Interviewer: A histidine, able both to pack and to hydrogen-bond, sits on a helix of our target, a type II toxin-antitoxin RelE/ParE family toxin from Rhodobacterales.

The target sequence is: MQVLAHPLLRRDIEGLAEHVHAVSGSADAARRRLREVHDLIEQVIENPSLGTSVGEALPGWRVRHGGRGRRITLVFRHDAEADEIHLALVSFGGEDWANRSPGRTTHFPDR

The starting binder, a nanobody, is: DVQLVESGGGLVQPGGSLRLSCAASESISRSVIMAWYRQGPGEQRELVAVILLNVGTNYADSVKGRFTISRDNAKNMVYLLMSNLRPEDTAVYYCNRDGGRPWGQGTQVTVSS

In silico complex, binder last:
Amino acid sequence: MQVLAHPLLRRDIEGLAEHVHAVSGSADAARRRLREVHDLIEQVIENPSLGTSVGEALPGWRVRHGGRGRRITLVFRHDAEADEIHLALVSFGGEDWANRSPGRTTHFPDR
Amino acid sequence: DVQLVESGGGLVQPGGSLRLSCAASESISRSVIMAWYRQGPGEQRELVAVILLNVGTNYADSVKGRFTISRDNAKNMVYLLMSNLRPEDTAVYYCNRDGGRPWGQGTQVTVSS
């Protein structure tokens, strides 16, 4: 199984870490949140049926929340025919992941 | 499929340092998670260090502050810099991409006086 990141996923994760550092004043708090992002991604890789459907507008796309207080959100899709998992976005807290999801379903890098 | 080949292990005295290397047969620039695991004699394989998209690093508590994971996408390499080594760090070390299989042969690290 191959895991593909949307080109903007890196910016999502960087923004999450920057935000947590800015709010808490703690690099350690930001690192702990990044650990939670990693754990959430690993859970999805292990079991892509986790989470709930994003909705009819984005068939096959799912969302799963994780981390302390369920404040981390991962939007993803499992393409069983290609044996791929596509990671579209990561959001934190009250960010509008649902509104952001349609713009993230394309432009995944070629294999 | 990407093949991963670990190297750089060896025999070292306590307090010493080693740098492990993981060479990939194909580009790793699209890999979300690169990780190092280790397995001691009679033990289960355990996560040692992970790097997420060149942004986030995370370490097992037992190695925090002593080990550093890094990746060089241009060279298709992942590294584990190990310092202040202890006897309990003795294990076969494995590189891994996105939780995938198969595991490589690994590289043996032995810390002994």
């Amino acid at each position: 199984m191959q895991v593909l990141a949307h080109p903007l996923l890196r910016r999502d994760i960087e923004g999450l870490a920057e935000h947590v550092h800015a709010v808490s004043g703690s690099a350690d708090a930001a690192r702990r949140r990044l650990r939670e992002v990693h754990d959430l991604i690993e859970q999805v890789i292990e079991n892509p049926s986790l989470g709930t459907s994003v909705g009819e507008a984005l068939p096959g796309w799912r969302v799963r929340h994780g981390g302390r207080g369920r404040r981390i959100t991962l939007v993803f899709r499992h393409d069983a025919e290609a044996d791929e998992i596509h990671l579209a976005l990561v959001s934190f807290g009250g960010e509008d992941w649902a509104n952001r999801s349609p713009g993230r379903t394309t432009h995944f890098p070629d294999r | 499929d990407v093949q991963l080949v670990e190297s750089g292990g060896g025999l070292v005295q306590p307090g010493g340092s080693l740098r492990l290397s993981c060479a990939a047969s194909e580009s790793i620039s699209r890999s979300v998670i690169m990780a190092w695991y280790r397995q001691g004699p009679g033990e289960q394989r355990e996560l040692v260090a992970v790097i997420l998209l060149n942004v986030g690093t995370n370490y097992a508590d037992s190695v925090k502050g002593r080990f550093t994971i890094s990746r060089d996408n241009a060279k298709n390499m992942v590294y584990l810099l190990m310092s202040n080594l202890r006897p309990e760090d003795t294990a076969v070390y494995y590189c891994n991409r996105d939780g995938g299989r198969p595991w490589g042969q690994g590289t043996q690290v032995t810390v002994s006086s």

Designer: None of these binders has been made or assayed; structures and outcomes alike are predictions. Numbering is sequential along each chain, with no antibody scheme. Each mutant builds on the incumbent, the best design so far.

Interviewer: Take binder replacements R30E in CDR1, with V50T and L53T in CDR2. The start has no reliable pose to supply contacts. True or false: predicted binding weakens.

Designer: True. The mutant also lacks a reliable pose, so contacts cannot explain it.

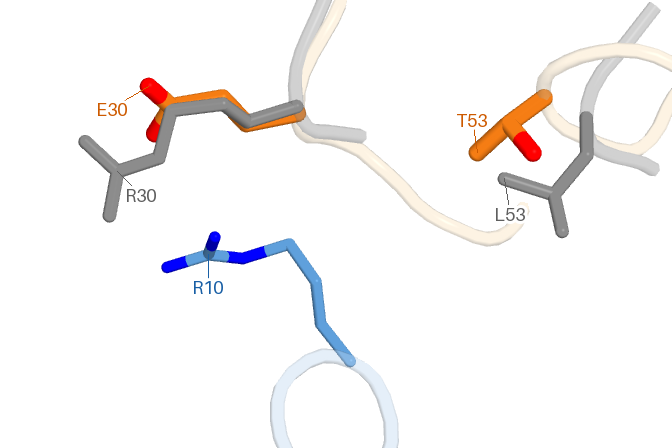
R30E and L53T near target R10, with the old binder overlaid on the new pose, old side chains gray, new ones orange and target residues blue. These views use one predicted model apiece and draw its polar contacts as dashes; the discussion ignores those that don't recur across predictions.

Interviewer: Is G56S, in CDR2, favourable or unfavourable?

Designer: Unfavourable, by prediction. Serine restricts the backbone more than glycine, but with placement still uncertain, the cause is unknown.

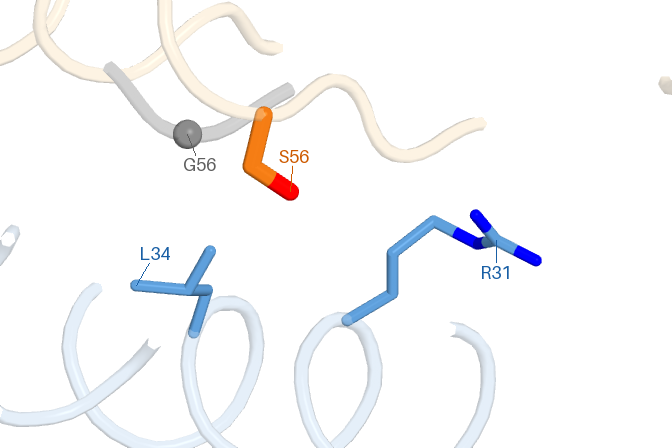
G56S with target R31 and L34.

Interviewer: Do R30V in CDR1, with L53W and N58Q in CDR2, make a better binder?

Designer: No, a poorer one is predicted, again without a dependable interface to interpret.

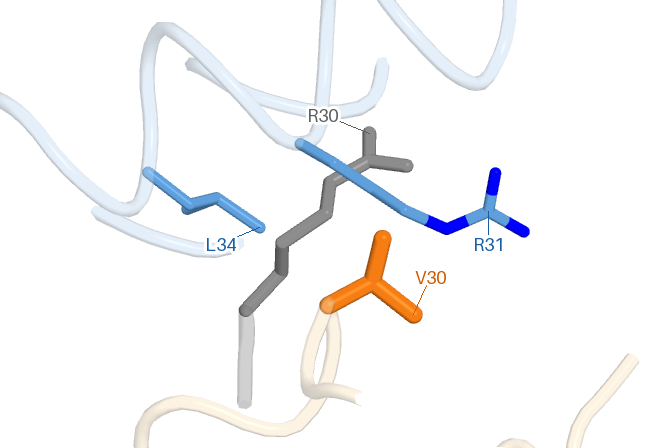
R30V near target R31 and L34, with the old binder overlaid on the new pose.

Interviewer: V50L lengthens a hydrophobic CDR2 side chain. True or false: modelled binding is looser.

Designer: True. The docking remains unresolved and offers no reason. The start is still the incumbent.

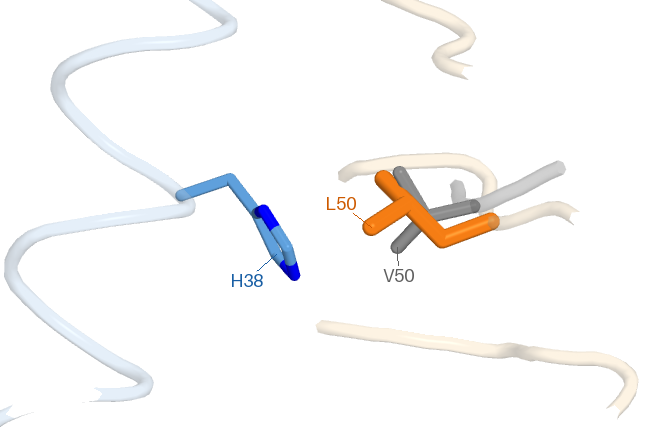
V50L with target H38.

Interviewer: T57D puts a negative charge in CDR2. Favourable or unfavourable?

Designer: Strongly favourable in the prediction, and it becomes the incumbent. The binder now has a credible pose, though D57 makes no consistent target contact. It may influence loop shape or overall charge, but the contacts don't explain the gain.

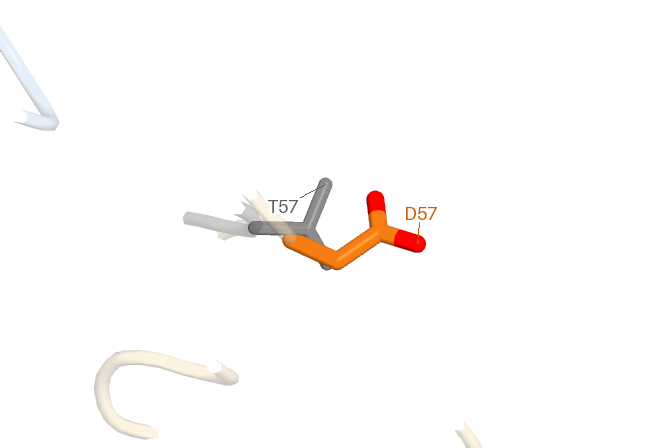
T57D, with no target residue near enough to draw.

Interviewer: G56Y in CDR2 comes with R97K and G100Y in CDR3. None of the old residues consistently touches the target. Is this a better binder?

Designer: No, it is predicted to be far poorer. The pose becomes unreliable, and the three replacements cannot be separated here.

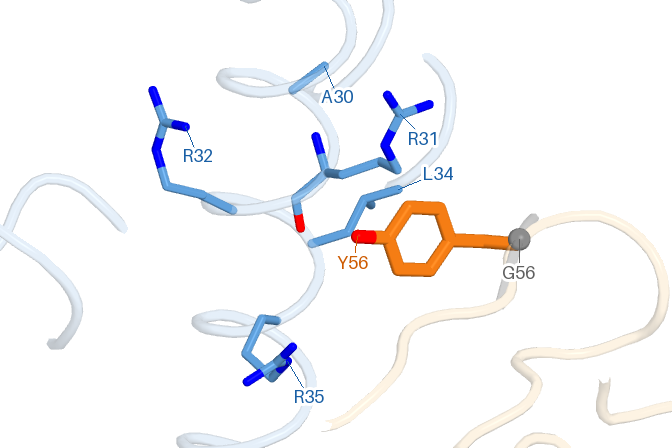
G56Y overlaid on the earlier pose, with target A30, R31, R32, L34 and R35.

Interviewer: Take G100Y alone, replacing a glycine without lasting contacts. True or false: expected affinity falls.

Designer: True, sharply, and the docking turns uncertain. Perhaps this incumbent's CDR3 needs glycine's flexibility or small size, but no contact establishes that.

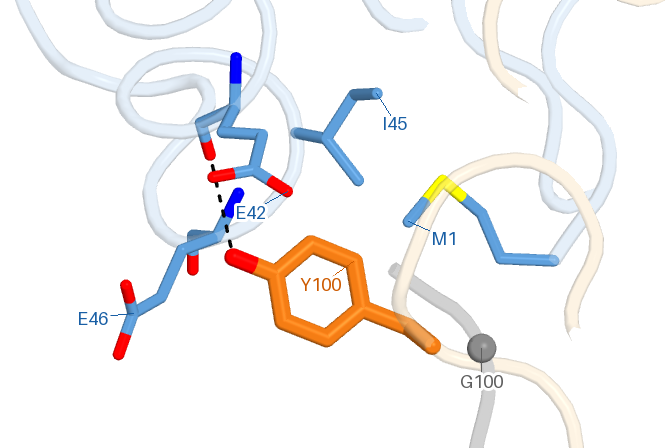
G100Y with target M1, E42, I45 and E46.

Interviewer: Consider I33L, R97K and G99F. In CDR1, I33 rests against target H38, I41 and E42. In CDR3, R97 has no regular partner, and G99 grazes target E42 and I45. Favourable or unfavourable?

Designer: Unfavourable, as computed. The pose shifts: F99 covers target H38, I41, E42 and I45, while L33 keeps only H38. Despite new hydrogen bonds to target R10 and H38, binder V32 leaves target V3, I41 and L87. Losing that hydrophobic patch may outweigh the gains.

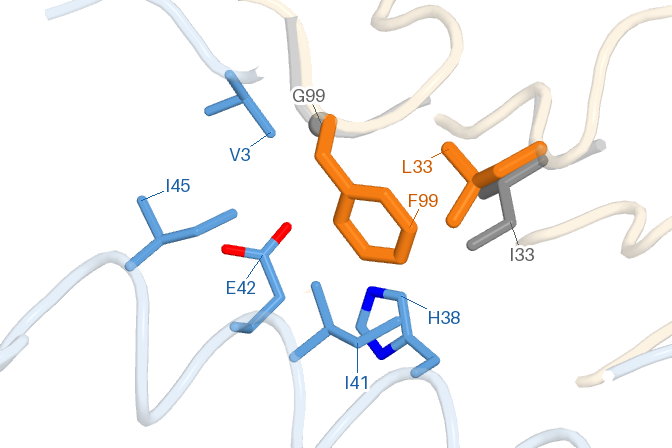
G99F and I33L near target V3, H38, I41, E42 and I45, with the old binder overlaid on the new pose.

Interviewer: Does G99F alone, replacing that light touch on target E42 and I45, give a better binder?

Designer: No, a much poorer one is expected, with no trustworthy pose. Both phenylalanine mutants suggest the ring cannot fit without displacing the binder.

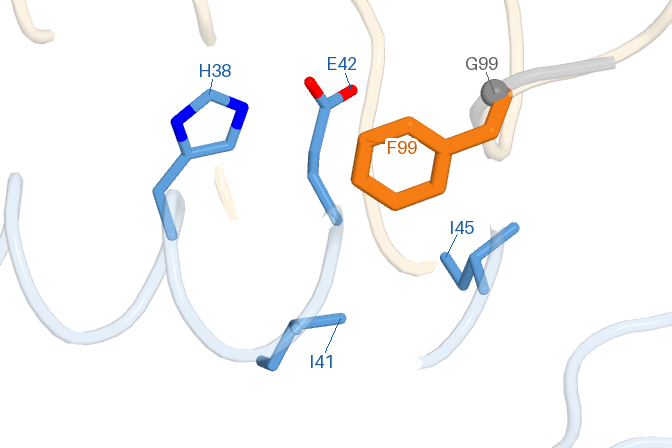
G99F overlaid on the earlier pose, with target H38, I41, E42 and I45.

Interviewer: Now V32T, I33L and N58D. CDR1's V32 sits against target V3, I41 and L87, and I33 against H38, I41 and E42; CDR2's N58 meets target R35. True or false: predicted binding weakens.

Designer: True. The binder docks differently, with T32 skimming target H38, L33 on L34 and R35, and D58 hydrogen-bonding to H21. Threonine's hydroxyl may suit valine's hydrophobic patch poorly, though that replacement is not isolated.

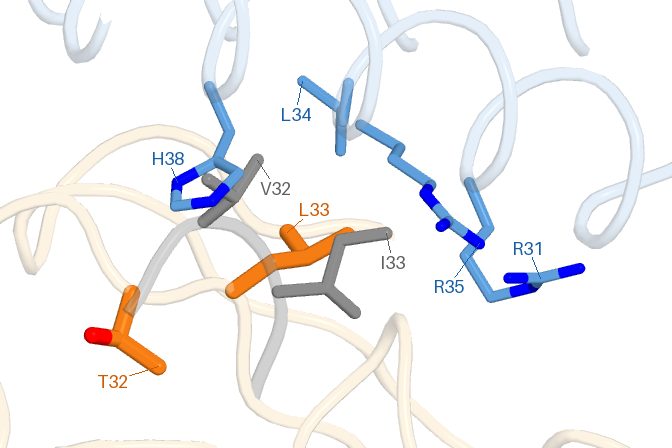
I33L and V32T near target R31, L34, R35 and H38, with the old binder overlaid on the new pose.

Interviewer: S31D changes a CDR1 serine with no persistent target contact. Favourable or unfavourable?

Designer: Very unfavourable, by prediction. The binder can no longer be placed reliably, and contacts don't say why. Even a position without a partner can be sensitive.

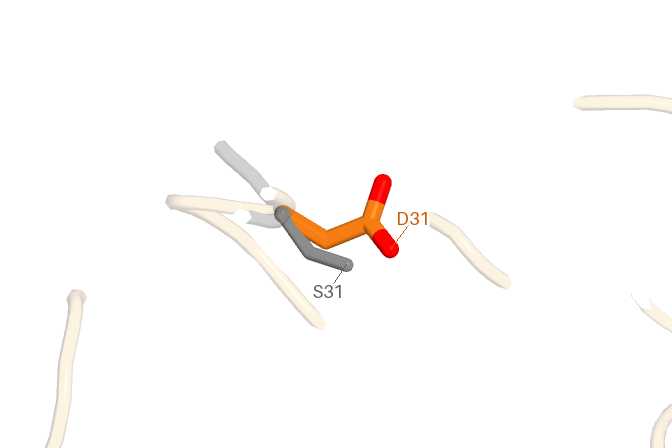
S31D overlaid on the earlier pose, with no target residue near enough to draw.

Interviewer: D98R reverses a CDR3 charge where aspartate lies against target V3. Is that a better binder?

Designer: No, it is modelled as poorer. R98 forms a salt bridge with target E42 and touches I45. As the pose shifts, binder R30 and V32 reach target A5, but V32 loses target I41. That lost packing may help offset the salt bridge.

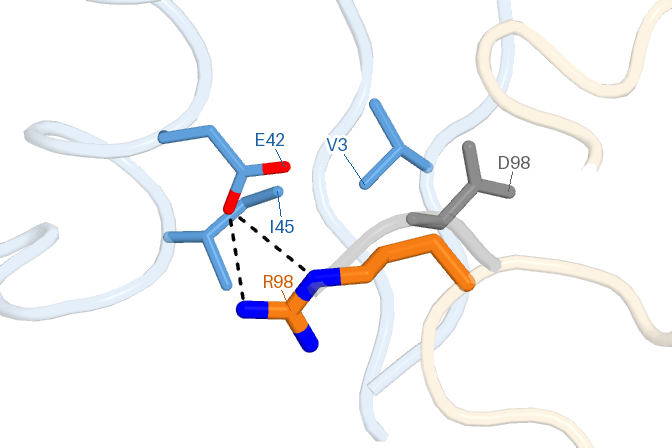
D98R with target V3, E42 and I45.

Interviewer: Take V50N, V55I and D98Y. V50 contacts target H38; V55, also in CDR2, contacts I13, E14 and L34; D98 contacts V3. True or false: computed binding is weaker.

Designer: False; it is roughly equal, so T57D remains the incumbent. In a shifted pose, N50 hydrogen-bonds to target H38 and E42, and Y98 to E46. However, I55 lacks the L34 contact, and binder L52 leaves target I13 and V37. Gains and losses plausibly cancel.

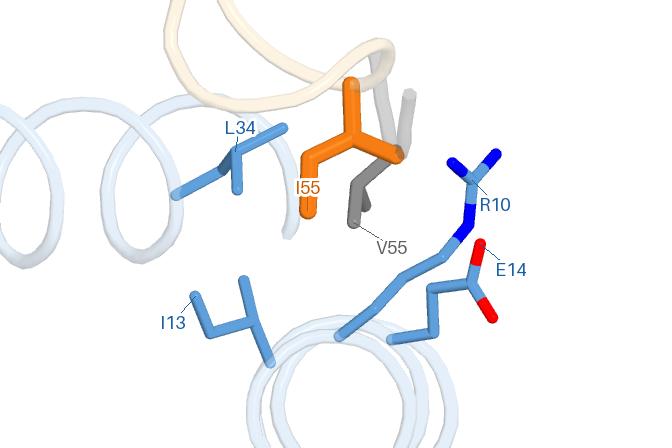
V55I with target R10, I13, E14 and L34.

Interviewer: What about R30I, I33M and L52F? R30 leans on target P109, I33 on H38, I41 and E42, and CDR2's L52 on I13, V37 and H38. Favourable or unfavourable?

Designer: Heavily unfavourable in the prediction, leaving no dependable pose. Methionine and phenylalanine might crowd the helix around target H38, but no single replacement can be blamed.

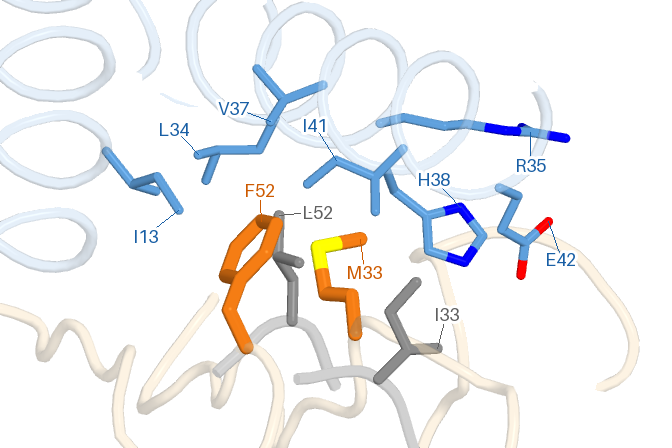
L52F and I33M with target I13, L34, R35, V37, H38, I41 and E42.

Interviewer: Consider R30Q, G56Y and D98R. R30 touches target P109, G56 has no stable partner, and D98 touches target V3. Is this a better binder?

Designer: Yes, it is predicted to be far better and becomes the incumbent. The pose shifts. Q30 pairs backbone to backbone with target A5 and also hydrogen-bonds to the backbones of A5 and H107. Binder V32 pairs with the backbone of target V3, suggesting that CDR1 now extends the target's sheet. Y56 lies along target R31, L34, R35 and H38, and R98 forms a salt bridge with E42.

These gains seem to outweigh some packing lost by binder I33 and L52. D98R alone and G56Y in other company both feature in poorer mutants, so the credit belongs to the combination.

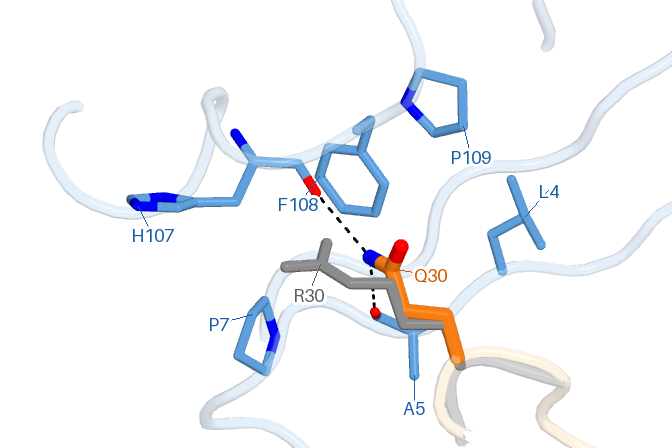
R30Q near target L4, A5, P7, H107, F108 and P109, with the old binder overlaid on the new pose.

Interviewer: On that incumbent, take I33L, R97K and G100Y. I33 touches target H38, R97 packs and hydrogen-bonds with Q2, and G100 brushes M1. True or false: predicted binding loosens.

Designer: False; it tightens, and all three are kept. L33 retains target H38, K97 retains the hydrogen bond to Q2, and Y100 settles against Q2. The ring's packing may help, though it is not isolated here. Since G100Y fares so badly on the previous incumbent, the shifted pose may be what accommodates it.

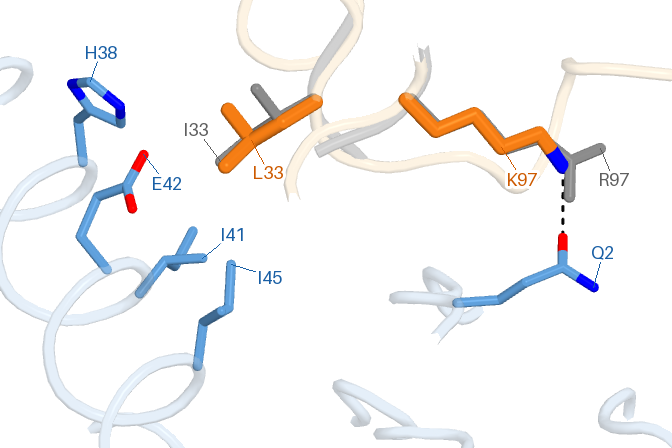
I33L and R97K with target Q2, H38, I41, E42 and I45.

Interviewer: Which design is best overall?

Designer: That one, carrying R30Q, I33L, G56Y, T57D, R97K, D98R and G100Y. It is predicted to bind far better than the start, with a confidently modelled interface.

Its sequence is: DVQLVESGGGLVQPGGSLRLSCAASESISQSVLMAWYRQGPGEQRELVAVILLNVYDNYADSVKGRFTISRDNAKNMVYLLMSNLRPEDTAVYYCNKRGYRPWGQGTQVTVSS

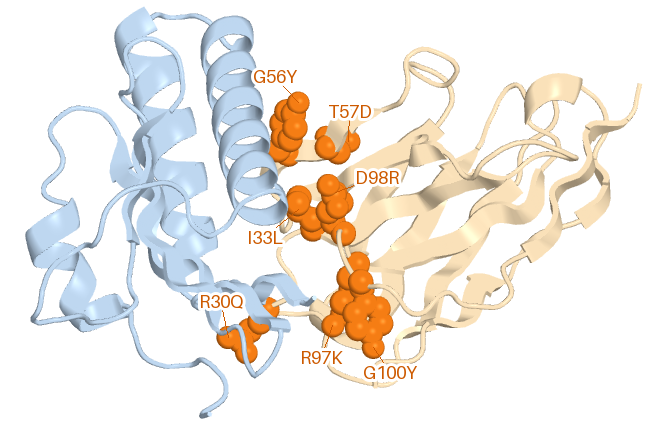
The whole final complex, target pale blue and binder pale orange, with side chains that differ from the start as orange spheres.

Interviewer: What does this target want from a binder?

Designer: The predictions favour CDR1 paired with the target's first strand, with glutamine at binder position 30 to hydrogen-bond to target backbone, and valine at 32 against hydrophobic V3, L4, A5, I41 and L87.

On the helices, they favour aliphatic and aromatic packing. Binder L33, V50, L52 and Y56 surround target H38, while L53 and V55 cover target L9, R10, I13 and E14. Aspartate is favoured at binder 57, although its hydrogen bond to target R31 comes from the backbone. In CDR3, positive R98 complements target E42 and E46, while K97 and Y100 engage target Q2.

The predictions argue against aspartate at binder 31 and phenylalanine at 99 and, less certainly, against a polar residue at 32 or extra bulk at 33 and 52. They favour R98 and Y100 only in combination with other replacements, so a side chain that loses in one pose deserves another look when the pose changes.